# Mutating a minibinder against a LuxR family regulator

The target was a two-component LuxR family transcriptional regulator from Sphingomonadaceae.

Target sequence: MTETRSIAVVAERHIFYNAGLAAMLRREVGFAKVIRVHDYGSLAKILSTEFSVDFLALDFDLPGSSGLATIRELHEKQPAMRMAVFSDRTDLREVLSIISAGAHGFIPKQIGNGAELLKALQTVEEDGIFVPAELLERQRPQGDENEDEETINLEALSGLTDREQQVIRLLLAGHTNKVIARELGISPSTVKVHVHAAFRTLGVHSRLAALAALRVTRRTGTEA

Starting binder: SFFKKQKKFYNKFIKLIEKSKLSKSSKKFLKNIFKFLFIQLLDNPKQEKHLKKVFKSLYKQFIQ

The two are predicted to dock like this:
């Protein structure tokens, strides 16, 4: 009655890569059924008609998808579905953003080791989180005291309301008030109110000054 | 507030990293990752459960 039915979907435009992933999911991971689609429209249709998809292997650049927004939407609508996202991104922040949006794993498309690919898929299937160790190792600080990384001043953020923090972070990421309004589901005039309140609290009057107030740069030198 | 709740969670992991046997450079690298994840946690409140799982899993992966 029972647990004999488990369904995976492979959403990838390239026919041979899609077929290879599907075969591995069926034969090595052990899904009873693997459905293959090649664009987001087809994926969305399958997810709306299939009662219980347990696993999604998703190409980040699937035609018709919208990157991180698609991942967030899929996770919100299907929170029990495990999602492994395939991409050629190499920047650690982009990888972590993909995971943060709701993906349970990030798998590089250039992964050339079938055993590592299988382990990644099994990790995600077993409710783990997979990020390749090689990406983390490549971005490790090189020298003894590498202080060039910019960090956010968390203490300055604590002086803002929750909504002000949301607005100011999106503003500093380069979004216009119209885009911020759409992202947060409020009016652009409401966004302006929050921006002005945040600037007042931070003691600044421009985006550049707000960025400077929120960034923390550590220095070493002979002057103390 | 939501910020204070999540900062308390984040600070727990920062303390755990500081107490670990990792090298100084590895501790710095891991703290930077967790600071980035904390910002994501603040920006994605609907993903709170998922992101807290990410924190725990990545910590285990780096400490092992």

All structures were modelled, and every effect on binding is a computational judgment of the predicted interface, not a measurement.

## Tyr10→Arg + Lys35→Val + Phe62→Met

This candidate was computed to be unfavorable against the starting design, which remained the baseline. Binder Arg10 added a hydrogen bond to target Ser158, Val35 extended its packing from target Leu154 to Ile152 and Leu214, and Met62 stayed against target Leu136. However, the binder shifted, separating its His50 from target His75 and breaking its Gln61 hydrogen bond to the target's Ile129 backbone. Those losses may have outweighed the gains.

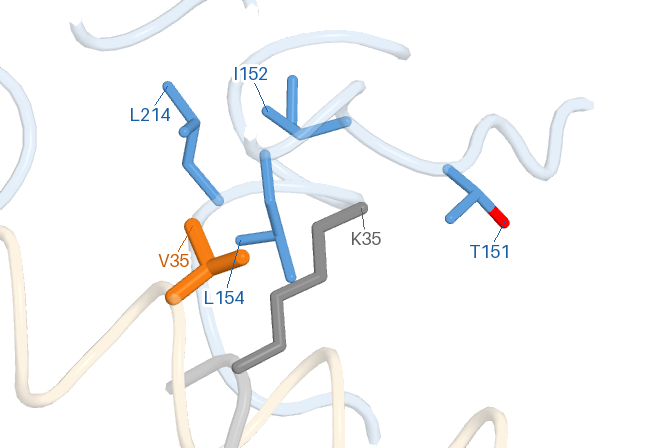
Binder Lys35→Val near target Ile152, Leu154 and Leu214, with the old side chain gray, the new one orange and target residues blue. Dashes in these pictures mark polar contacts in a single prediction; some don't hold up in repeat predictions, and the text doesn't count them.

## Lys35→Glu + Gln47→Met + Ser57→Thr

These mutations were predicted to be harmless but no improvement, and were not kept. Binder Glu35 let go of target Leu154. Met47 still lay against target His75 but lost glutamine's hydrogen bond to the Ala101 backbone, while Thr57 preserved the contact with target Ile129. Neither lost interaction appeared essential in this combination.

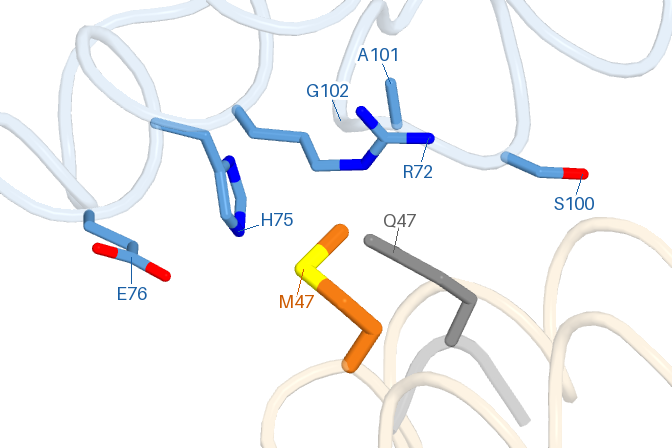
Binder Gln47→Met with target His75 and Ala101.

## Ser1→Asp + Asn32→Arg + His50→Val

The prediction for this set was severely harmful, with no reliable placement of the binder. Binder Ser1 had only grazed the target, and Asn32 had no stable contact. His50, by contrast, had nestled against target His75, Gly102 and His104 and hydrogen-bonded to the Ile99 and Ala103 backbones. Valine's short, nonpolar side chain cannot make such bonds, so it was the likeliest cause, though it was not tested alone.

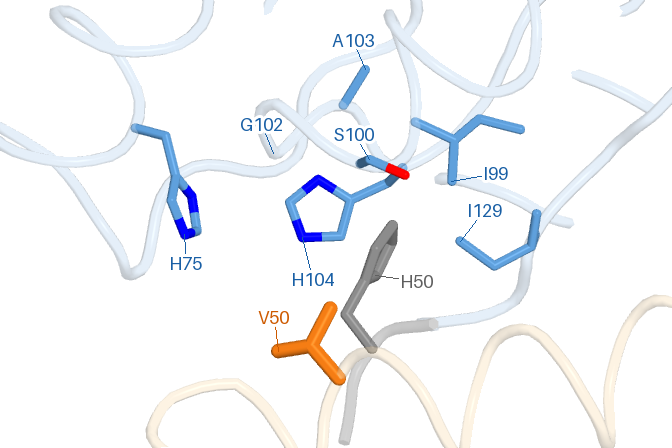
Binder His50→Val among target His75, Ile99, Gly102, Ala103 and His104.

## Lys7→Tyr

Tyrosine here was computed to be neutral, and the baseline stood. Binder Lys7 had made no lasting contact, whereas the ring lay against target Leu154 and Ser158. Binder Gln47 meanwhile left target His75, perhaps offsetting the added packing.

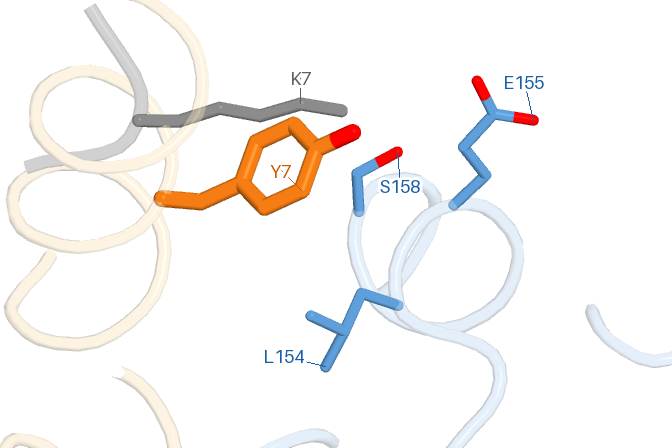
Binder Lys7→Tyr beside target Leu154 and Ser158.

## Phe2→Asn + Tyr10→Leu + Lys35→Met

Together these made no appreciable predicted difference and were set aside. Binder position 2 lost its backbone hydrogen bond to target Asp162, and Leu10 only brushed target Leu154, where tyrosine had packed. Flexible, nonpolar Met35 spread across target Ile152, Leu154 and Leu157, possibly compensating.

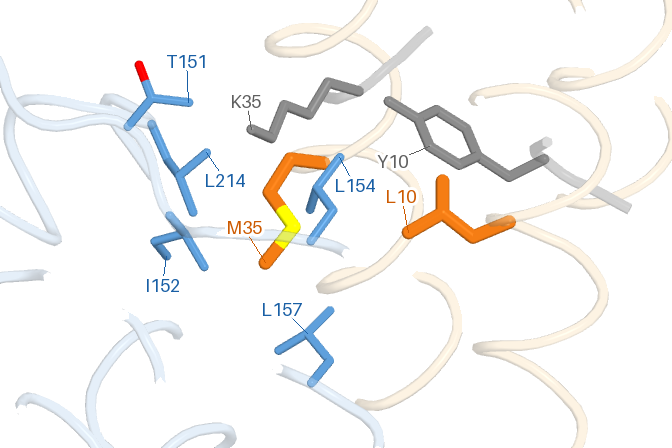
Binder Lys35→Met + Tyr10→Leu near target Ile152, Leu154 and Leu157.

## Phe36→Thr

This single mutation was predicted to be very harmful, leaving no dependable model of the complex. Binder Phe36, in the second helix, had rested against target Arg93 and Leu96. A broad ring can cover both a leucine and the hydrocarbon stem of an arginine. Small, polar threonine probably removed an anchor.

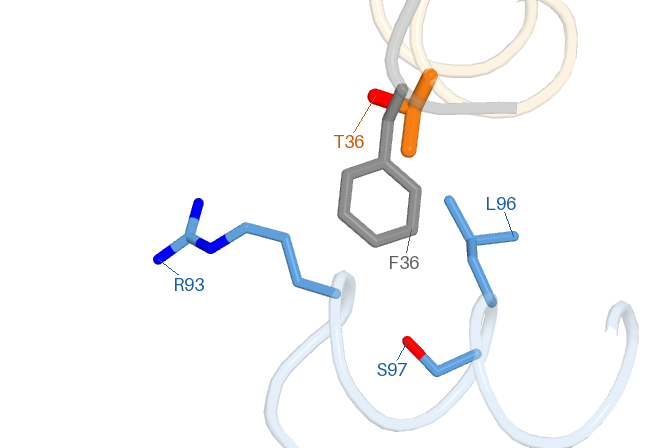
Binder Phe36→Thr facing target Arg93, Leu96 and Ser97.

## Lys35→Met + Asp43→Phe + Ser57→Ile

The combination was computed to be unfavorable. Binder Phe43 packed against target Gln165 and Arg169 but gave up aspartate's salt bridge to that arginine, a plausible cost. Ile57 touched target Gly128 as well as Ile129. Met35 found no stable partner this time, showing that its contacts depended on the surrounding design.

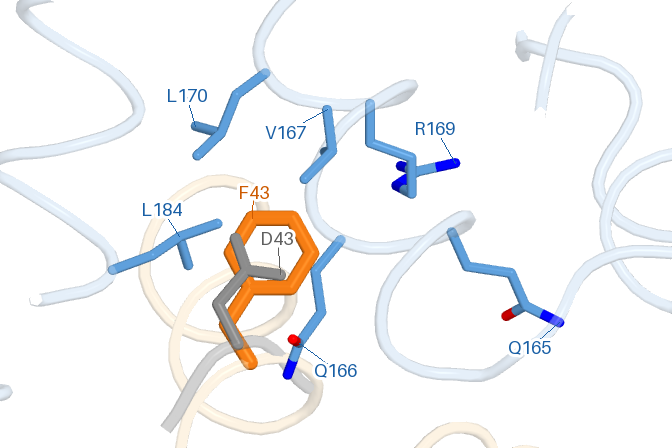
Binder Asp43→Phe near target Gln165 and Arg169.

## Gln47→Glu

Glutamate at this binder loop position was predicted to be harmful. It hydrogen-bonded to target His75 but lost the bond to the Ala101 backbone, and binder His50 came away from His75. Since the methionine candidate had tolerated losing the Ala101 bond, the likelier problem was the disturbed His50 or a negative charge near target Glu76.

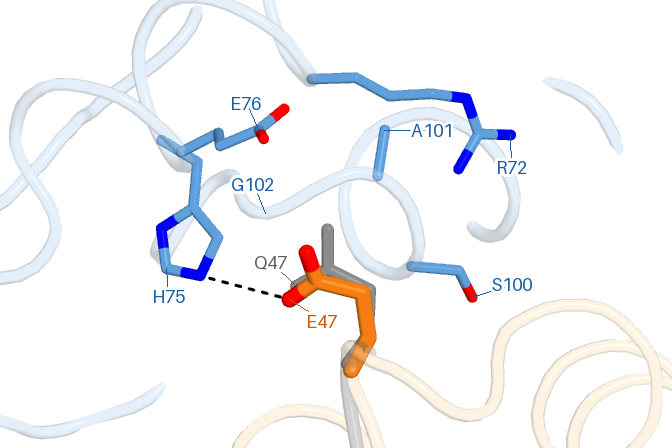
Binder Gln47→Glu with target His75, Glu76 and Ala101.

## Pro45→Leu

The computed effect was unfavorable. Binder Pro45 had no stable target contact, and leucine only skimmed target Arg169 as the binder shifted. The contacts did not explain the decline, although proline's rigidity may have shaped the loop between the second and third helices.

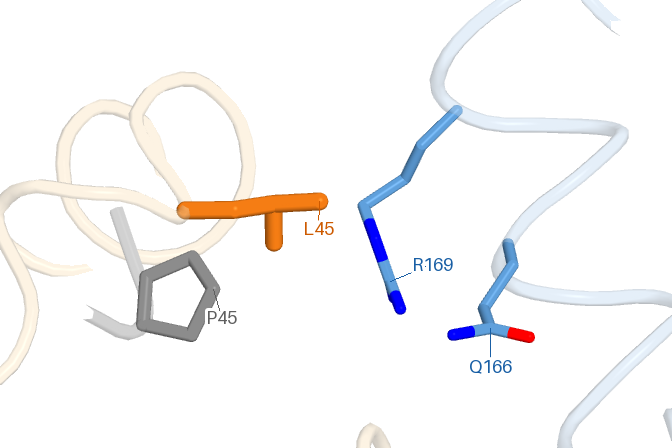
Binder Pro45→Leu near target Gln166 and Arg169.

## Phe2→Tyr

Adding this hydroxyl was predicted to be harmless, with no gain to carry forward. The binder shifted and lost the backbone hydrogen bond from position 2 to target Asp162. As with asparagine earlier, that bond seemed dispensable.

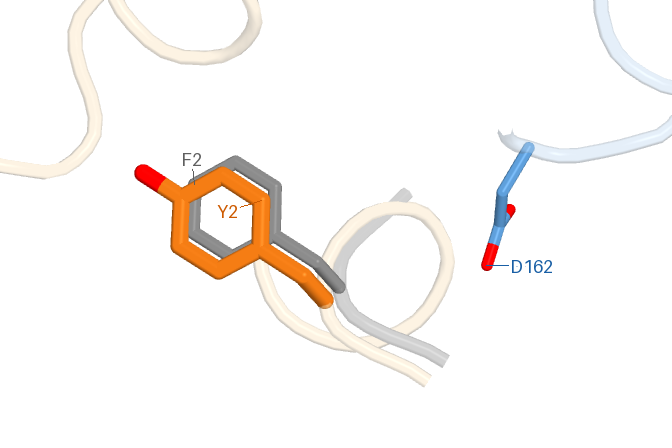
Binder Phe2→Tyr beside target Asp162.

## Lys7→Tyr + Lys35→Arg + Asn44→Phe

This candidate was computed to be favorable and became the baseline. Binder Phe44 replaced a hydrogen bond to target Arg72 with packing, a pairing that suits an aromatic ring and arginine's flat, charged end. Arg35 moved from target Leu154 to Thr151, while Tyr7 only brushed Leu154. Binder Lys53 also gained a hydrogen bond to the target's Asp127 backbone. Tyr7 alone had been neutral, so the benefit probably involved the other mutations.

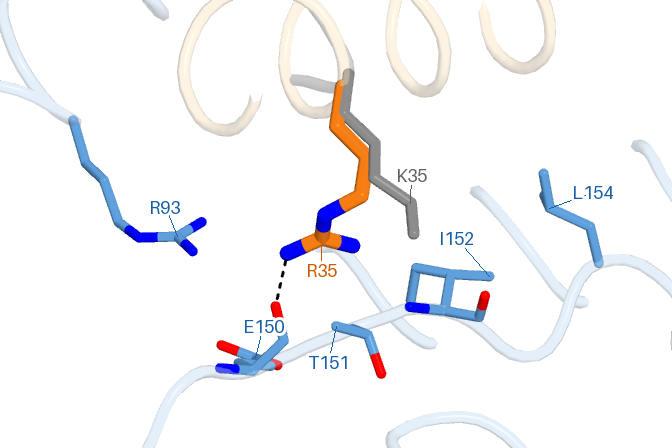
Binder Lys35→Arg near target Thr151, Ile152 and Leu154.

## Leu51→Phe

Against the new baseline, the larger side chain was predicted to be harmful. Both residues packed against target Ser100 from the binder's third helix. With phenylalanine, however, the binder shifted, its Phe36 left target Ser97, and its Lys53 lost the Asp127 backbone bond. The ring may have been too bulky.

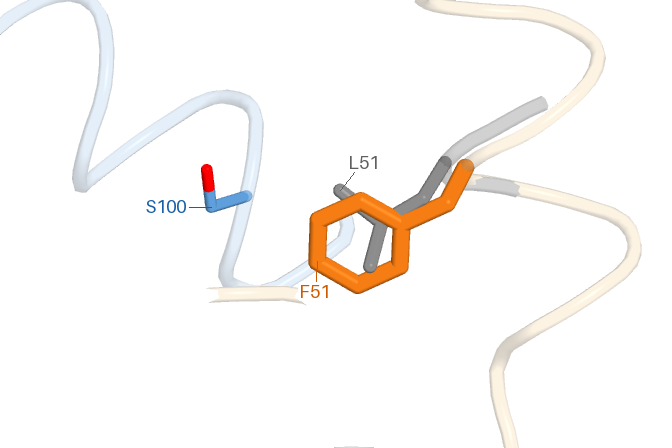
Binder Leu51→Phe against target Ser100.

## Phe3→Ile + Gln61→Trp + Phe62→Tyr

These mutations were computed to be strongly unfavorable. Binder Ile3 packed against target Leu157 and Gln165, and Tyr62 added a hydrogen bond to the target's Leu136 backbone. Trp61 covered target Ala133, Leu136 and Glu137 but surrendered glutamine's bond to the Ile129 backbone. Binder Lys53 lost its Asp127 backbone bond and Leu58 left target Val131, suggesting a poorly seated third helix.

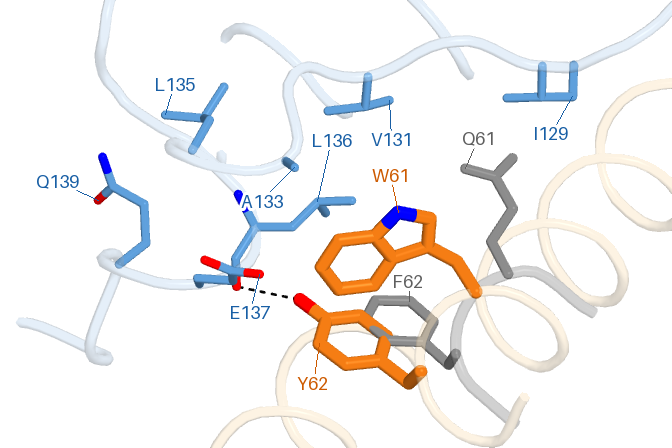
Binder Gln61→Trp + Phe62→Tyr near target Ile129, Ala133, Leu136 and Glu137.

## Ser26→Gln + Ile39→Leu + Asp43→Asn

The set was predicted to be helpful, and all three mutations entered the baseline. Binder Asp43 had by now only grazed target Ala173. Asn43 hydrogen-bonded to target Arg218 and the backbones of Leu214 and Val216; unlike a carboxylate, its amide can donate to backbone carbonyls. Leu39 reached target Leu214, where isoleucine had lacked a partner, while Gln26 made no stable contact. Binder Phe3 also settled against target Leu160 and Ile168. The Asn43 network was a plausible contributor, but was not isolated.

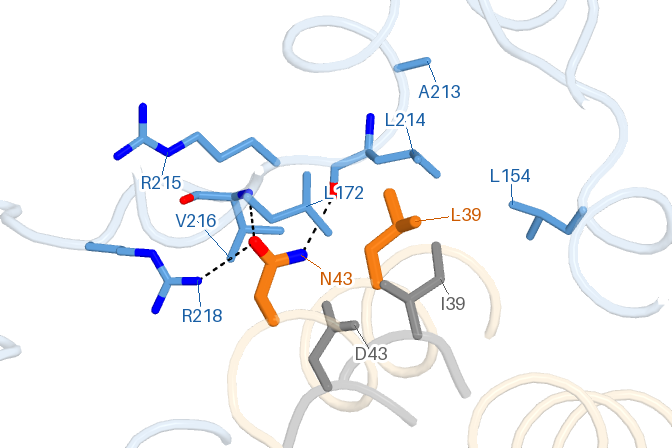
Binder Asp43→Asn + Ile39→Leu with target Leu214, Arg215, Val216 and Arg218.

## Phe62→Tyr

Alone, this mutation was computed to be neutral and was not retained. Binder Tyr62 kept its packing against target Leu136 and added a hydrogen bond to that residue's backbone, while binder Gln61 lost touch with it. Although the baseline had changed, this pointed toward Ile3, Trp61 or their combination with Tyr62 as the source of the earlier large decline.

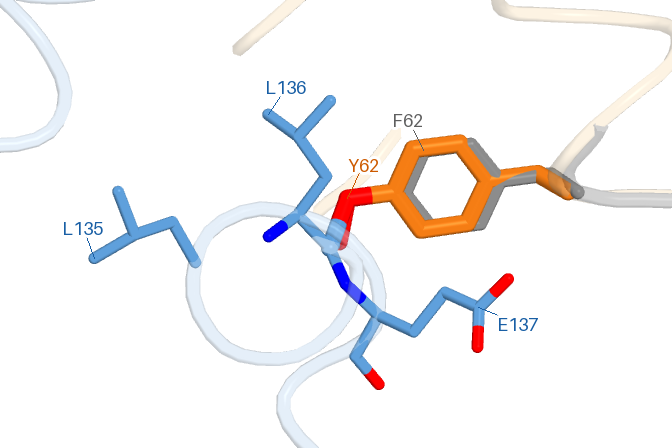
Binder Phe62→Tyr beside target Leu136.

## Leu51→Ile

The prediction for isoleucine was favorable, and it joined the baseline. The contact with target Ser100 persisted, but neighboring interactions changed. Binder Gln40 hydrogen-bonded to target Ser97, Lys46 packed against target Glu76, and Gln47 exchanged its Ala101 backbone bond for one to Glu76. Branching nearer the backbone may have let these neighbors settle without phenylalanine's bulk.

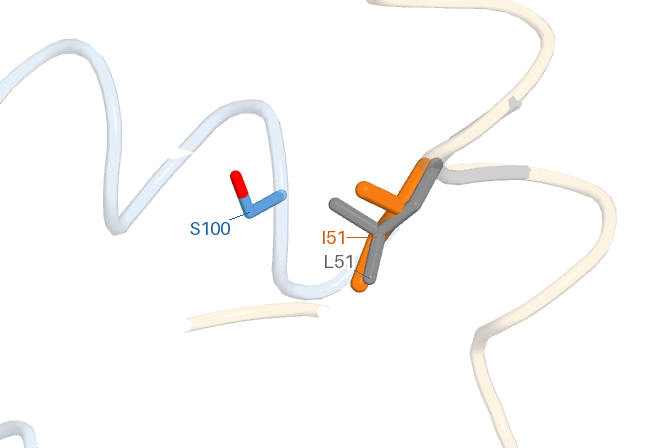
Binder Leu51→Ile against target Ser100.

## Asn32→Phe + Phe44→Pro + Lys53→His

This candidate was predicted to be harmful and was dropped. Binder Phe32 gained packing against target Leu92, Arg93 and Pro141, but Pro44 abandoned target Arg72, Val216 and Arg218. His53 kept the bond to the target's Asp127 backbone while losing lysine's salt bridge. Binder Gln40 and Asn43 also lost their respective bonds to target Ser97 and Leu214. Together, these losses probably outweighed the new packing.

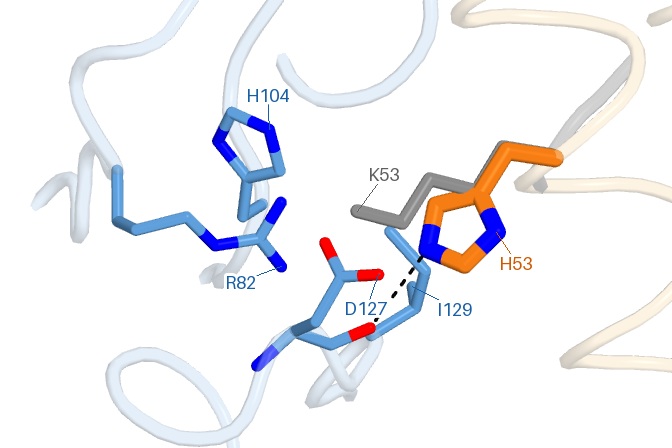
Binder Lys53→His near target Asp127 and Ile129.

## What the predictions favor

The best design carried Lys7→Tyr + Ser26→Gln + Lys35→Arg + Ile39→Leu + Asp43→Asn + Asn44→Phe + Leu51→Ile. Its interface was modelled with confidence and computed to be far more favorable than the starting one.

Final binder: SFFKKQYKFYNKFIKLIEKSKLSKSQKKFLKNIFRFLFLQLLNFPKQEKHIKKVFKSLYKQFIQ

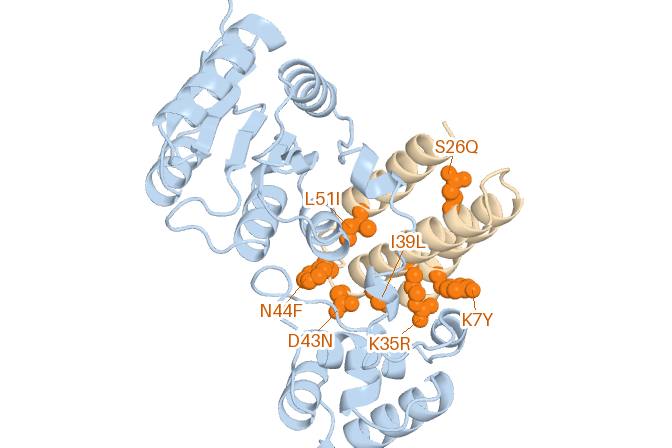
The final complex, with the target pale blue, the binder pale orange and side chains that differ from the start as orange spheres.

The predictions favored a large hydrophobic ring at binder position 36, against target Arg93 and Leu96, and a compact branched side chain at 51, against target Ser100. Single mutations supported both preferences, along with keeping Pro45 in the loop.

Evidence from combined mutations favored binder His50 for bonding to the target's Ile99 and Ala103 backbones, an amide at 43 for the Leu214 and Val216 backbones, leucine at 39 against Leu214, and an aromatic ring at 44 against Arg72, Val216 and Arg218. It also favored binder Lys53 opposite target Asp127 and Gln61 beside Ile129. Binder Phe3, Phe29 and Ile33 supplied further nonpolar packing, while positions 2, 7 and 62 tolerated tyrosine.

The changes to avoid were a small polar residue at binder position 36, a negative charge at 47, a bulky ring at 51 and, less certainly, valine at 50 or tryptophan at 61. Added contacts often brought no predicted benefit when established ones were lost elsewhere.